# Antibody Fv variants against a Methanosarcina RNA-binding protein

The target was an RNA-binding protein from Methanosarcina, possibly a single domain of it.

Target sequence: MPIETYLIKVAETATALQVQGILKAVLGSGGRIEMVAGRTIIASLDSSSAEIVRKTQGVALAGGINFRGRKVPKIVKKVSDEKQAGS

Starting Fv, with its heavy (HC) and light (LC) chains each numbered sequentially: VH: QVQLVQSGAEVKKPGASVKVSCKASGYTFTRHDMHWVRQAPGQGLEWMGYIIPYSGKTSYHQNFKDRVTMTRDTSISTAYMELSRLRSDDTAVYYCARLGPGGGGISAFDIWGQGTTVTVSS VL: DIVMSQSPSSLSASVGDRVTITCKSSQSIYESELLLNLLAWYQQKPGKSPKLLIYWASSLESGVPDRFSGSGSGTDFTLTISSLQPEDFATYYCQQSYSLRTFGQGTKLEIK

Backbone model:
Amino acid sequence: MPIETYLIKVAETATALQVQGILKAVLGSGGRIEMVAGRTIIASLDSSSAEIVRKTQGVALAGGINFRGRKVPKIVKKVSDEKQAGS
Amino acid sequence: QVQLVQSGAEVKKPGASVKVSCKASGYTFTRHDMHWVRQAPGQGLEWMGYIIPYSGKTSYHQNFKDRVTMTRDTSISTAYMELSRLRSDDTAVYYCARLGPGGGGISAFDIWGQGTTVTVSS
Amino acid sequence: DIVMSQSPSSLSASVGDRVTITCKSSQSIYESELLLNLLAWYQQKPGKSPKLLIYWASSLESGVPDRFSGSGSGTDFTLTISSLQPEDFATYYCQQSYSLRTFGQGTKLEIK
């Protein structure tokens, strides 16, 4: 699986333990933390690892990005919110 | 078994270069940053820099930037550190150290090589 | 570079003692975006490579005995050995990873 850049939005309600859990999910999958700004983590992951991270408690969304294209997390968040409510 | 195995001891004269190898086994080489740390006799630990094995991107501490080159060969899971224009105060044990779990600045050095003694003497 | 200062430089203690080693950074190493103090502790025995004990200031590395613990925040950090064992004779180093990576000068622990 190729390594891609992902934007991971942490839920505003996430606790410190949930933040650590998200970091462990990224790092334990062999990912690399590239940047953090506010509630956003930029990481290098493969797509199977990104699925694991997306399911981690406290993650509002996780989607592949092109930094120059600035993929819009809102699209991913909208889909993810619907699926989490139906789980 | 996760391990890092380094090349053997080196004796060099001032002005020469040394290239230390660090062979990784038991884990996915491209998924963990590789750092180099040295320790002069009787002294503490000094961080030198790192390489991201996936991309080959490097970052060096300012004290070494002019003299150090870090490379890797992903086909044999091996990282290299070359230090040029050696001086007597470069005498040290040189360690490779893996960041874990995963890469990036928040990780710690969870696996270390056994160290390579480099002696620089006239 | 962030300077890491350890105290004491050396100490002697008996088996069974509670030992405390401190580490102070020249500036805060708390990453507020991640809610983490980016501090690690390493143990180094003579002739051996360092061994990771503690990461994120207080998280115990897998396989490390639970007599080791870490605490502190911001600039002031502590490594504690709750009941000293003969195999704990070593030099201990703190390390920050907030900006580049720098190590404390080390604390040598001698067992009486």

All structures and binding effects here were predicted by a model, and experiments might show something different.

## LC L34→F

Against the target, the LC L34→F variant was predicted to perform worse than its parent, the starting design. In CDR-L1, the leucine had rested against a hydrophobic patch formed by target L23, V36 and I41. The variant could not be placed reliably, so a poor fit of the larger, rigid ring was only an inference. The leucine stayed.

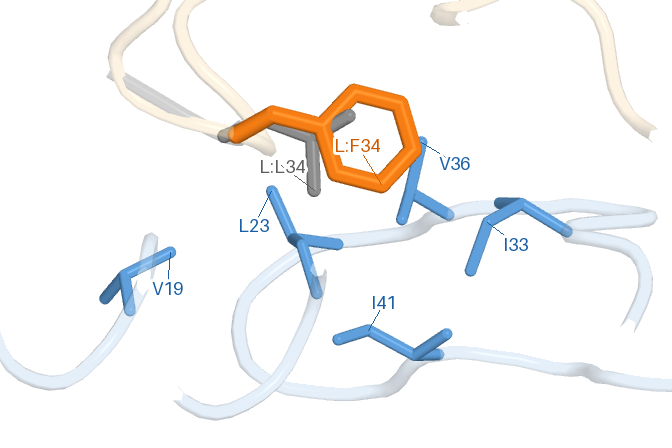
LC L34→F laid onto the parent's pose, with the old side chain gray, the new one orange, and target V19, L23, I33, V36 and I41 blue. Each close-up shows one of several predicted models, with close polar atoms joined by dashes; the text counts only contacts that most of the models share.

## HC P101→F and HC I106→D

Per the model, HC P101→F with HC I106→D probably impaired recognition severely. Both CDR-H3 residues had touched target L27, and the isoleucine also reached target L23 and I33. No dependable binding geometry emerged. Burying a carboxylate among these nonpolar side chains would plausibly be costly, but replacing the proline could also have disturbed the loop. Neither mutation was kept.

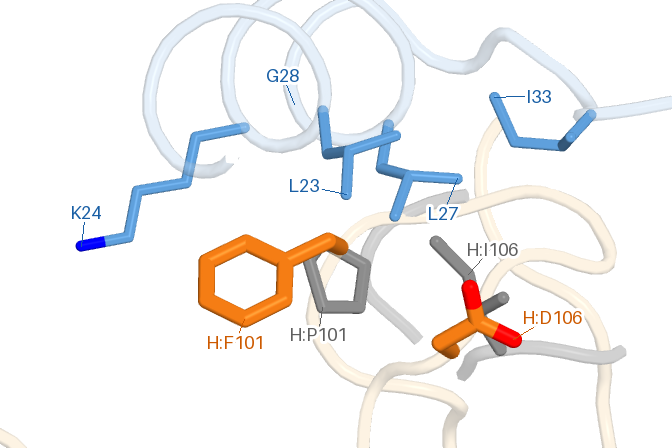
HC P101→F and HC I106→D near target L23, K24, L27, G28 and I33.

## LC L35→Y

The model indicated that LC L35→Y strengthened the interface. This CDR-L1 leucine had contacted only target A16. Tyrosine kept that contact, extended to target V19 and hydrogen-bonded to target R39, suggesting that a ring with a polar tip suited the site. HC G103 also gained a backbone hydrogen bond with target I33. This variant became the parent.

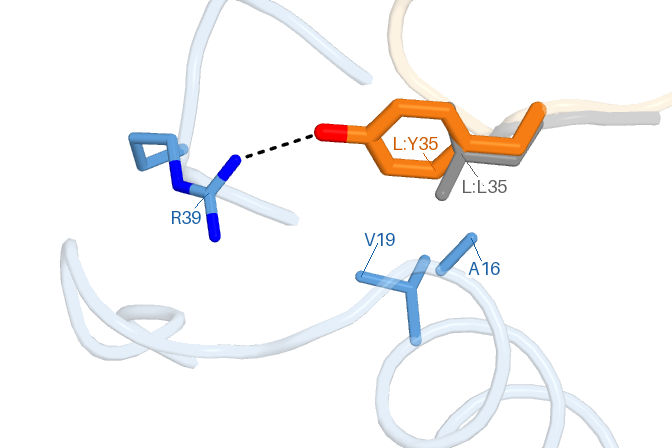
LC L35→Y with target A16, V19 and R39, the old binder laid onto the new pose.

## LC L34→V and LC Y98→F

The variant carrying LC L34→V and LC Y98→F was predicted to perform far worse than the parent. LC L34 had lain against target L23 and V36, while LC Y98 in CDR-L3 only grazed target S80 and K83. The variant's placement was uncertain. Valine may have been too short for the hydrophobic patch, although its effect could not be separated from losing the tyrosine hydroxyl. Both were dropped.

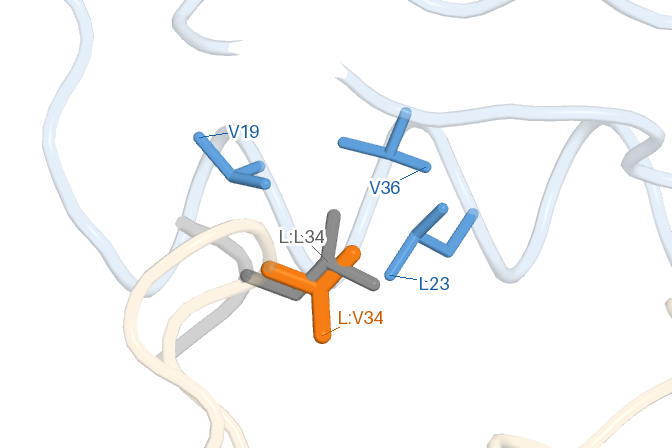
LC L34→V beside target V19, L23 and V36.

## LC L34→N

According to the model, LC L34→N probably impaired recognition greatly. No reliable complex was obtained to compare with leucine's contacts at target L23 and V36. Asparagine is close to leucine in size, so the likely problem was a polar amide facing a nonpolar surface. The parent was retained.

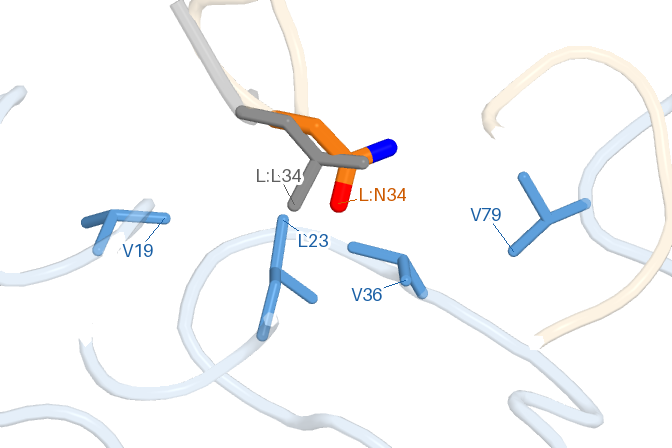
LC L34→N beside target V19, L23, V36 and V79.

## LC L36→I and LC L100→G

Together, LC L36→I and LC L100→G strengthened the modelled interface. In CDR-L1, isoleucine touched target Q20 and L23, just as leucine had. In CDR-L3, glycine gave up LC L100's backbone hydrogen bond with target S80 and its contact with target Q84.

Nearby, LC Y35 traded its bond to target R39 for a backbone hydrogen bond to target Q20, and LC W56 gained contact with target L23. The bond between HC G103 and target I33 disappeared. These mixed changes did not clearly explain the improvement. Both mutations were carried forward.

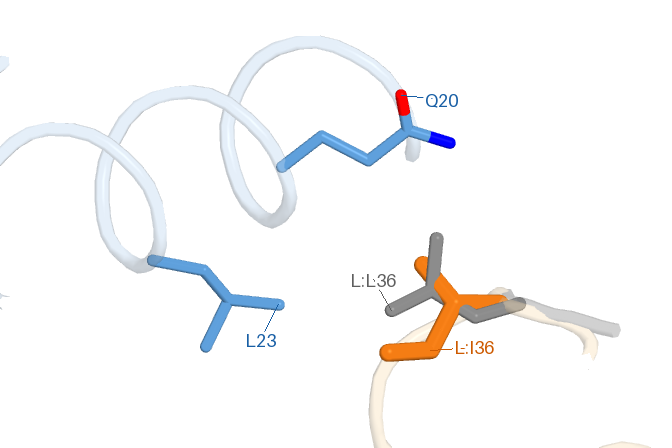
LC L36→I with target Q20 and L23.

## HC R31→K and HC G102→Y

The variant with HC R31→K and HC G102→Y was predicted to outperform the parent. In CDR-H1, lysine preserved arginine's salt bridge to target D46 and its contact with target G30, but no longer reached target M1 or I3. In CDR-H3, tyrosine lay across target K24, L27 and G28, where glycine had made little contact.

HC H35 and HC Y50 gained hydrogen bonds to target D81, and HC I106 reached target S80. HC D33 lost its packing against target R32, and LC E33 its hydrogen bond to target G38. The added contacts may have outweighed the losses, but neither mutation was tested alone. Both entered the parent.

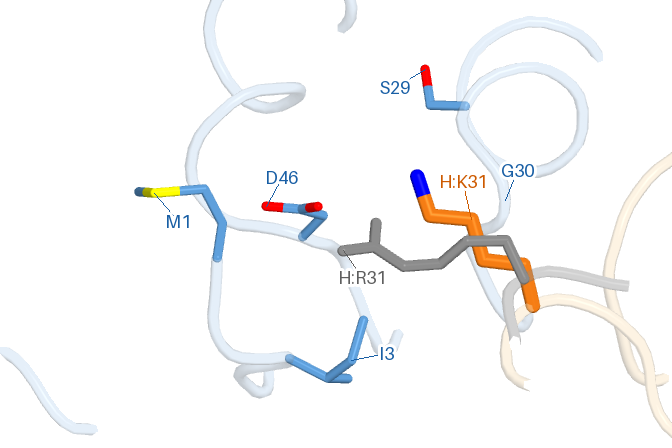
HC R31→K with target M1, I3, S29, G30 and D46.

## HC Y102→G and HC S107→N

Per the model, HC Y102→G with HC S107→N probably enhanced recognition. Restoring glycine removed the ring's packing against target K24, L27 and G28. Further along CDR-H3, asparagine settled against target L27, which serine had only brushed.

HC T58 gained a backbone hydrogen bond with target G86, and HC S59 met target A85, while HC H35 lost its bond to target D81 and LC Y98 its packing against target K83. A closer hold on the target's C-terminal tail may have helped, and the tyrosine was evidently dispensable in this combination. The variant became the parent.

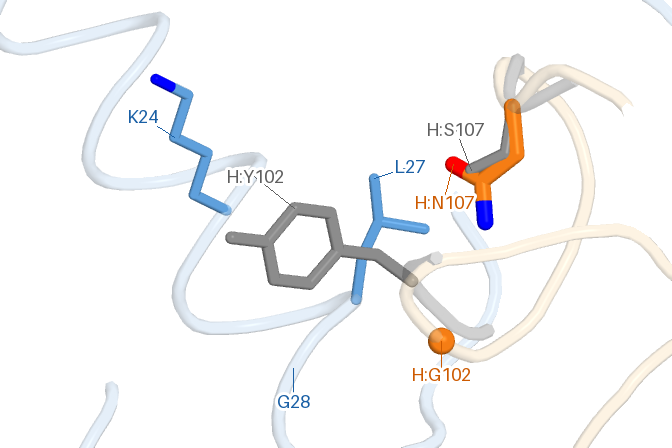
HC Y102→G and HC S107→N near target K24, L27 and G28.

## HC Y50→N and HC Y54→I

The model indicated that HC Y50→N with HC Y54→I weakened the interface. In CDR-H2, HC Y50 had leaned on target D81 and hydrogen-bonded to its backbone, whereas asparagine scarcely reached it. Isoleucine lost HC Y54's contact with target I3. Both replacements seemed too short. HC T58 and HC S59 also lost tail contacts, and gains that included a salt bridge from HC K57 to target E82 did not compensate. The tyrosines stayed.

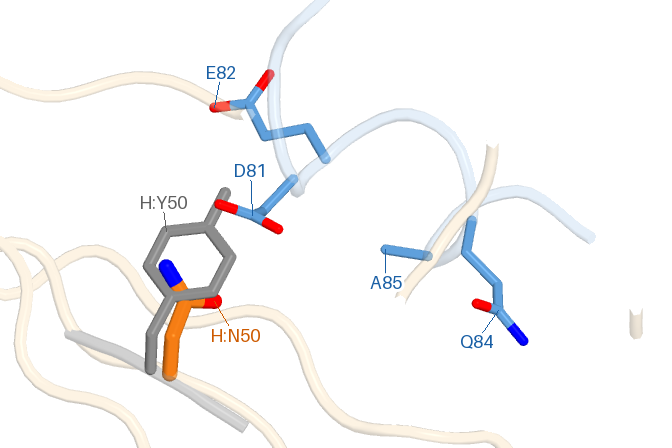
HC Y50→N with target D81, E82, Q84 and A85.

## LC E31→D

Against the target, the LC E31→D variant was predicted to perform far worse than the parent. Aspartate kept this CDR-L1 position's salt bridge to target K77 but lost its contact with target V79. Despite some new heavy-chain interactions, hydrogen bonds to target G31, Q84 and G86 were lost. Holding the salt bridge with a shorter side chain may have strained the wider interface. Glutamate was retained.

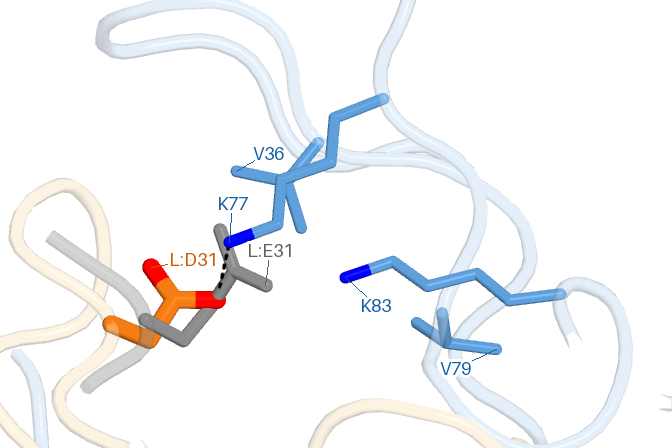
LC E31→D with target V36, K77, V79 and K83.

## HC G102→D and LC Y35→W

By the model's estimate, HC G102→D with LC Y35→W probably impaired recognition severely. The glycine had skimmed target L27, while the tyrosine contacted target A16 and V19 and bonded through its backbone to target Q20. Without a trustworthy pose, a charge near target L27 and an oversized indole both remained possible causes. The pair was discarded.

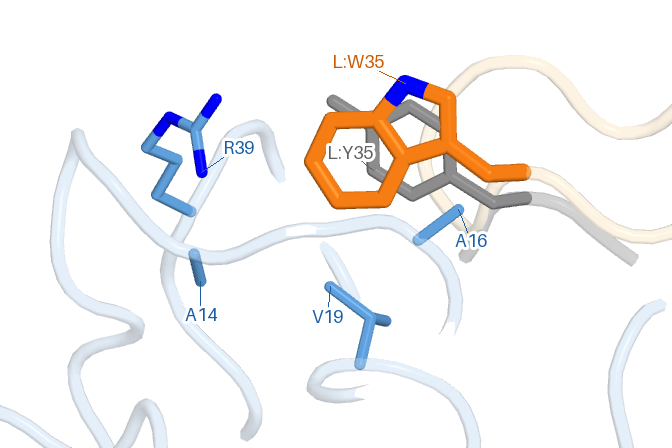
LC Y35→W beside target A14, A16, V19 and R39.

## HC D33→W and LC Y35→L

HC D33→W with LC Y35→L greatly weakened the predicted interface. HC D33 in CDR-H1 had formed a salt bridge with target R32, though it also sat near the like-charged target D81. The variant could not be positioned with confidence. Tryptophan removed the charge needed for that bridge, and leucine reversed the earlier favorable change beside target A16 and V19, so both could have contributed. Neither was kept.

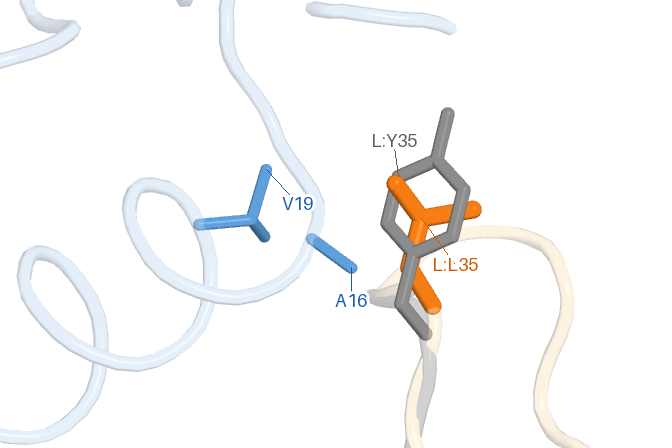
LC Y35→L beside target A16 and V19.

## LC E33→D and LC Y98→L

The variant combining LC E33→D and LC Y98→L fared far worse than the parent in the prediction. In CDR-L1, aspartate preserved glutamate's contacts with target V36, G38 and K77 and added a hydrogen bond to the target G38 backbone. Leucine lost LC Y98's backbone hydrogen bond to target K83, and HC T58 and HC S59 lost contacts along target Q84 to G86. A loosened tail was a plausible cause, though attributable to neither mutation alone. The parent stood.

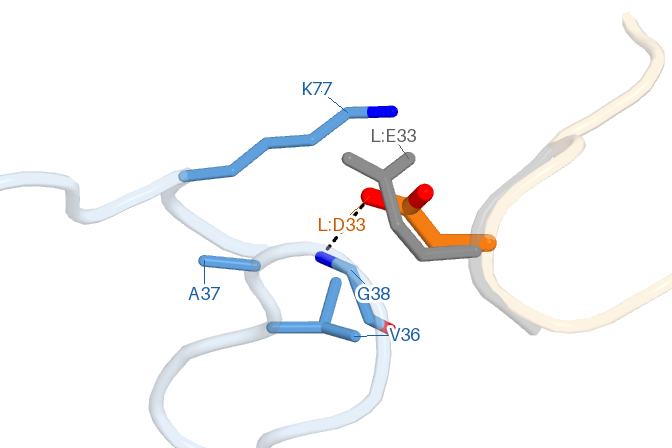
LC E33→D with target V36, A37, G38 and K77.

## HC Y54→I and HC G103→T

Per the model, HC Y54→I with HC G103→T probably caused a large loss of recognition. The tyrosine had touched target I3, and the glycine had shared a backbone hydrogen bond with target L27. Neither replacement made steady contact. The binder shifted and lost tail contacts, although LC E31 gained a salt bridge to target K83. Branched threonine may have disfavored the CDR-H3 shape that glycine allowed. Both mutations were dropped.

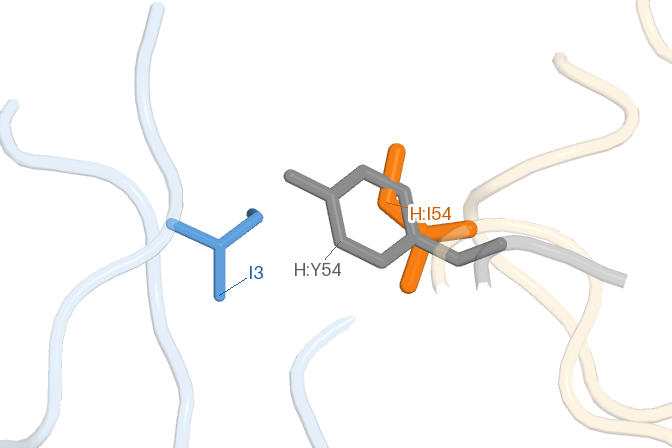
HC Y54→I with target I3.

## HC K31→S and LC E31→F

The model indicated that HC K31→S with LC E31→F sharply weakened the interface. Serine lost the salt bridge to target D46 and only grazed target G30. Phenylalanine lay against target V36, K77 and V79 but could not pair with the lysine's charge. The binder moved, gaining packing at target E82 and L27 while losing interactions at target D81, A85 and G86. The extra packing apparently could not replace the charge pairs, and the parent was kept.

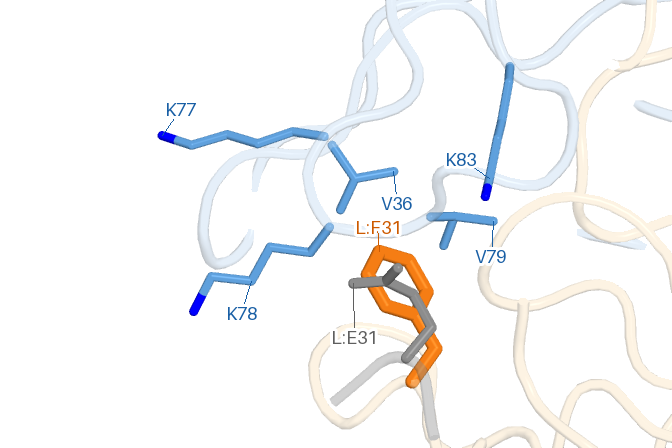
LC E31→F with target V36, K77, K78, V79 and K83.

## The best design and what the predictions favored

The best design carried HC R31→K, HC S107→N, LC L35→Y, LC L36→I and LC L100→G, with HC position 102 back at glycine. It was predicted to perform far better than the start, and its interface was modelled with confidence.

Final sequence: VH: QVQLVQSGAEVKKPGASVKVSCKASGYTFTKHDMHWVRQAPGQGLEWMGYIIPYSGKTSYHQNFKDRVTMTRDTSISTAYMELSRLRSDDTAVYYCARLGPGGGGINAFDIWGQGTTVTVSS VL: DIVMSQSPSSLSASVGDRVTITCKSSQSIYESELYINLLAWYQQKPGKSPKLLIYWASSLESGVPDRFSGSGSGTDFTLTISSLQPEDFATYYCQQSYSGRTFGQGTKLEIK

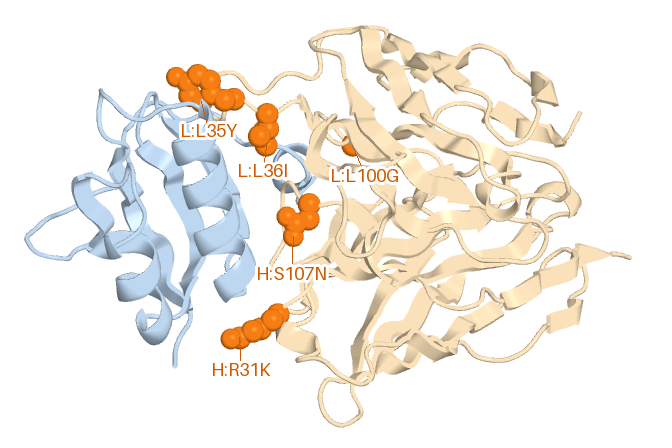
The whole final complex, with the target pale blue, the binder pale orange and side chains that differ from the start as orange spheres.

The predictions favored aliphatic side chains at LC L34, LC I36 and HC I106 around target L23 and its hydrophobic neighbors, with tyrosine at LC position 35 beside target A16 and V19. A glycine-rich CDR-H3 supplied backbone hydrogen bonds to target L27, G31 and I33, with HC N107 alongside target L27.

Around this core, the preferred design matched charges: HC K31 with target D46, HC D33 with target R32, LC E31 and LC E33 with target K77, and LC R101 with target D81. HC Y50, T58 and S59 held the target's tail, and several poorer variants lost part of that hold.

The clearest changes to avoid were aromatic, smaller or polar replacements for LC L34 and a shorter acid at LC E31, each tested alone. On the less specific evidence of paired mutations, the predictions also disfavored acids near target L27, removal of salt bridges, smaller residues in place of the CDR-H2 tyrosines, and replacement of HC G103 or LC Y98.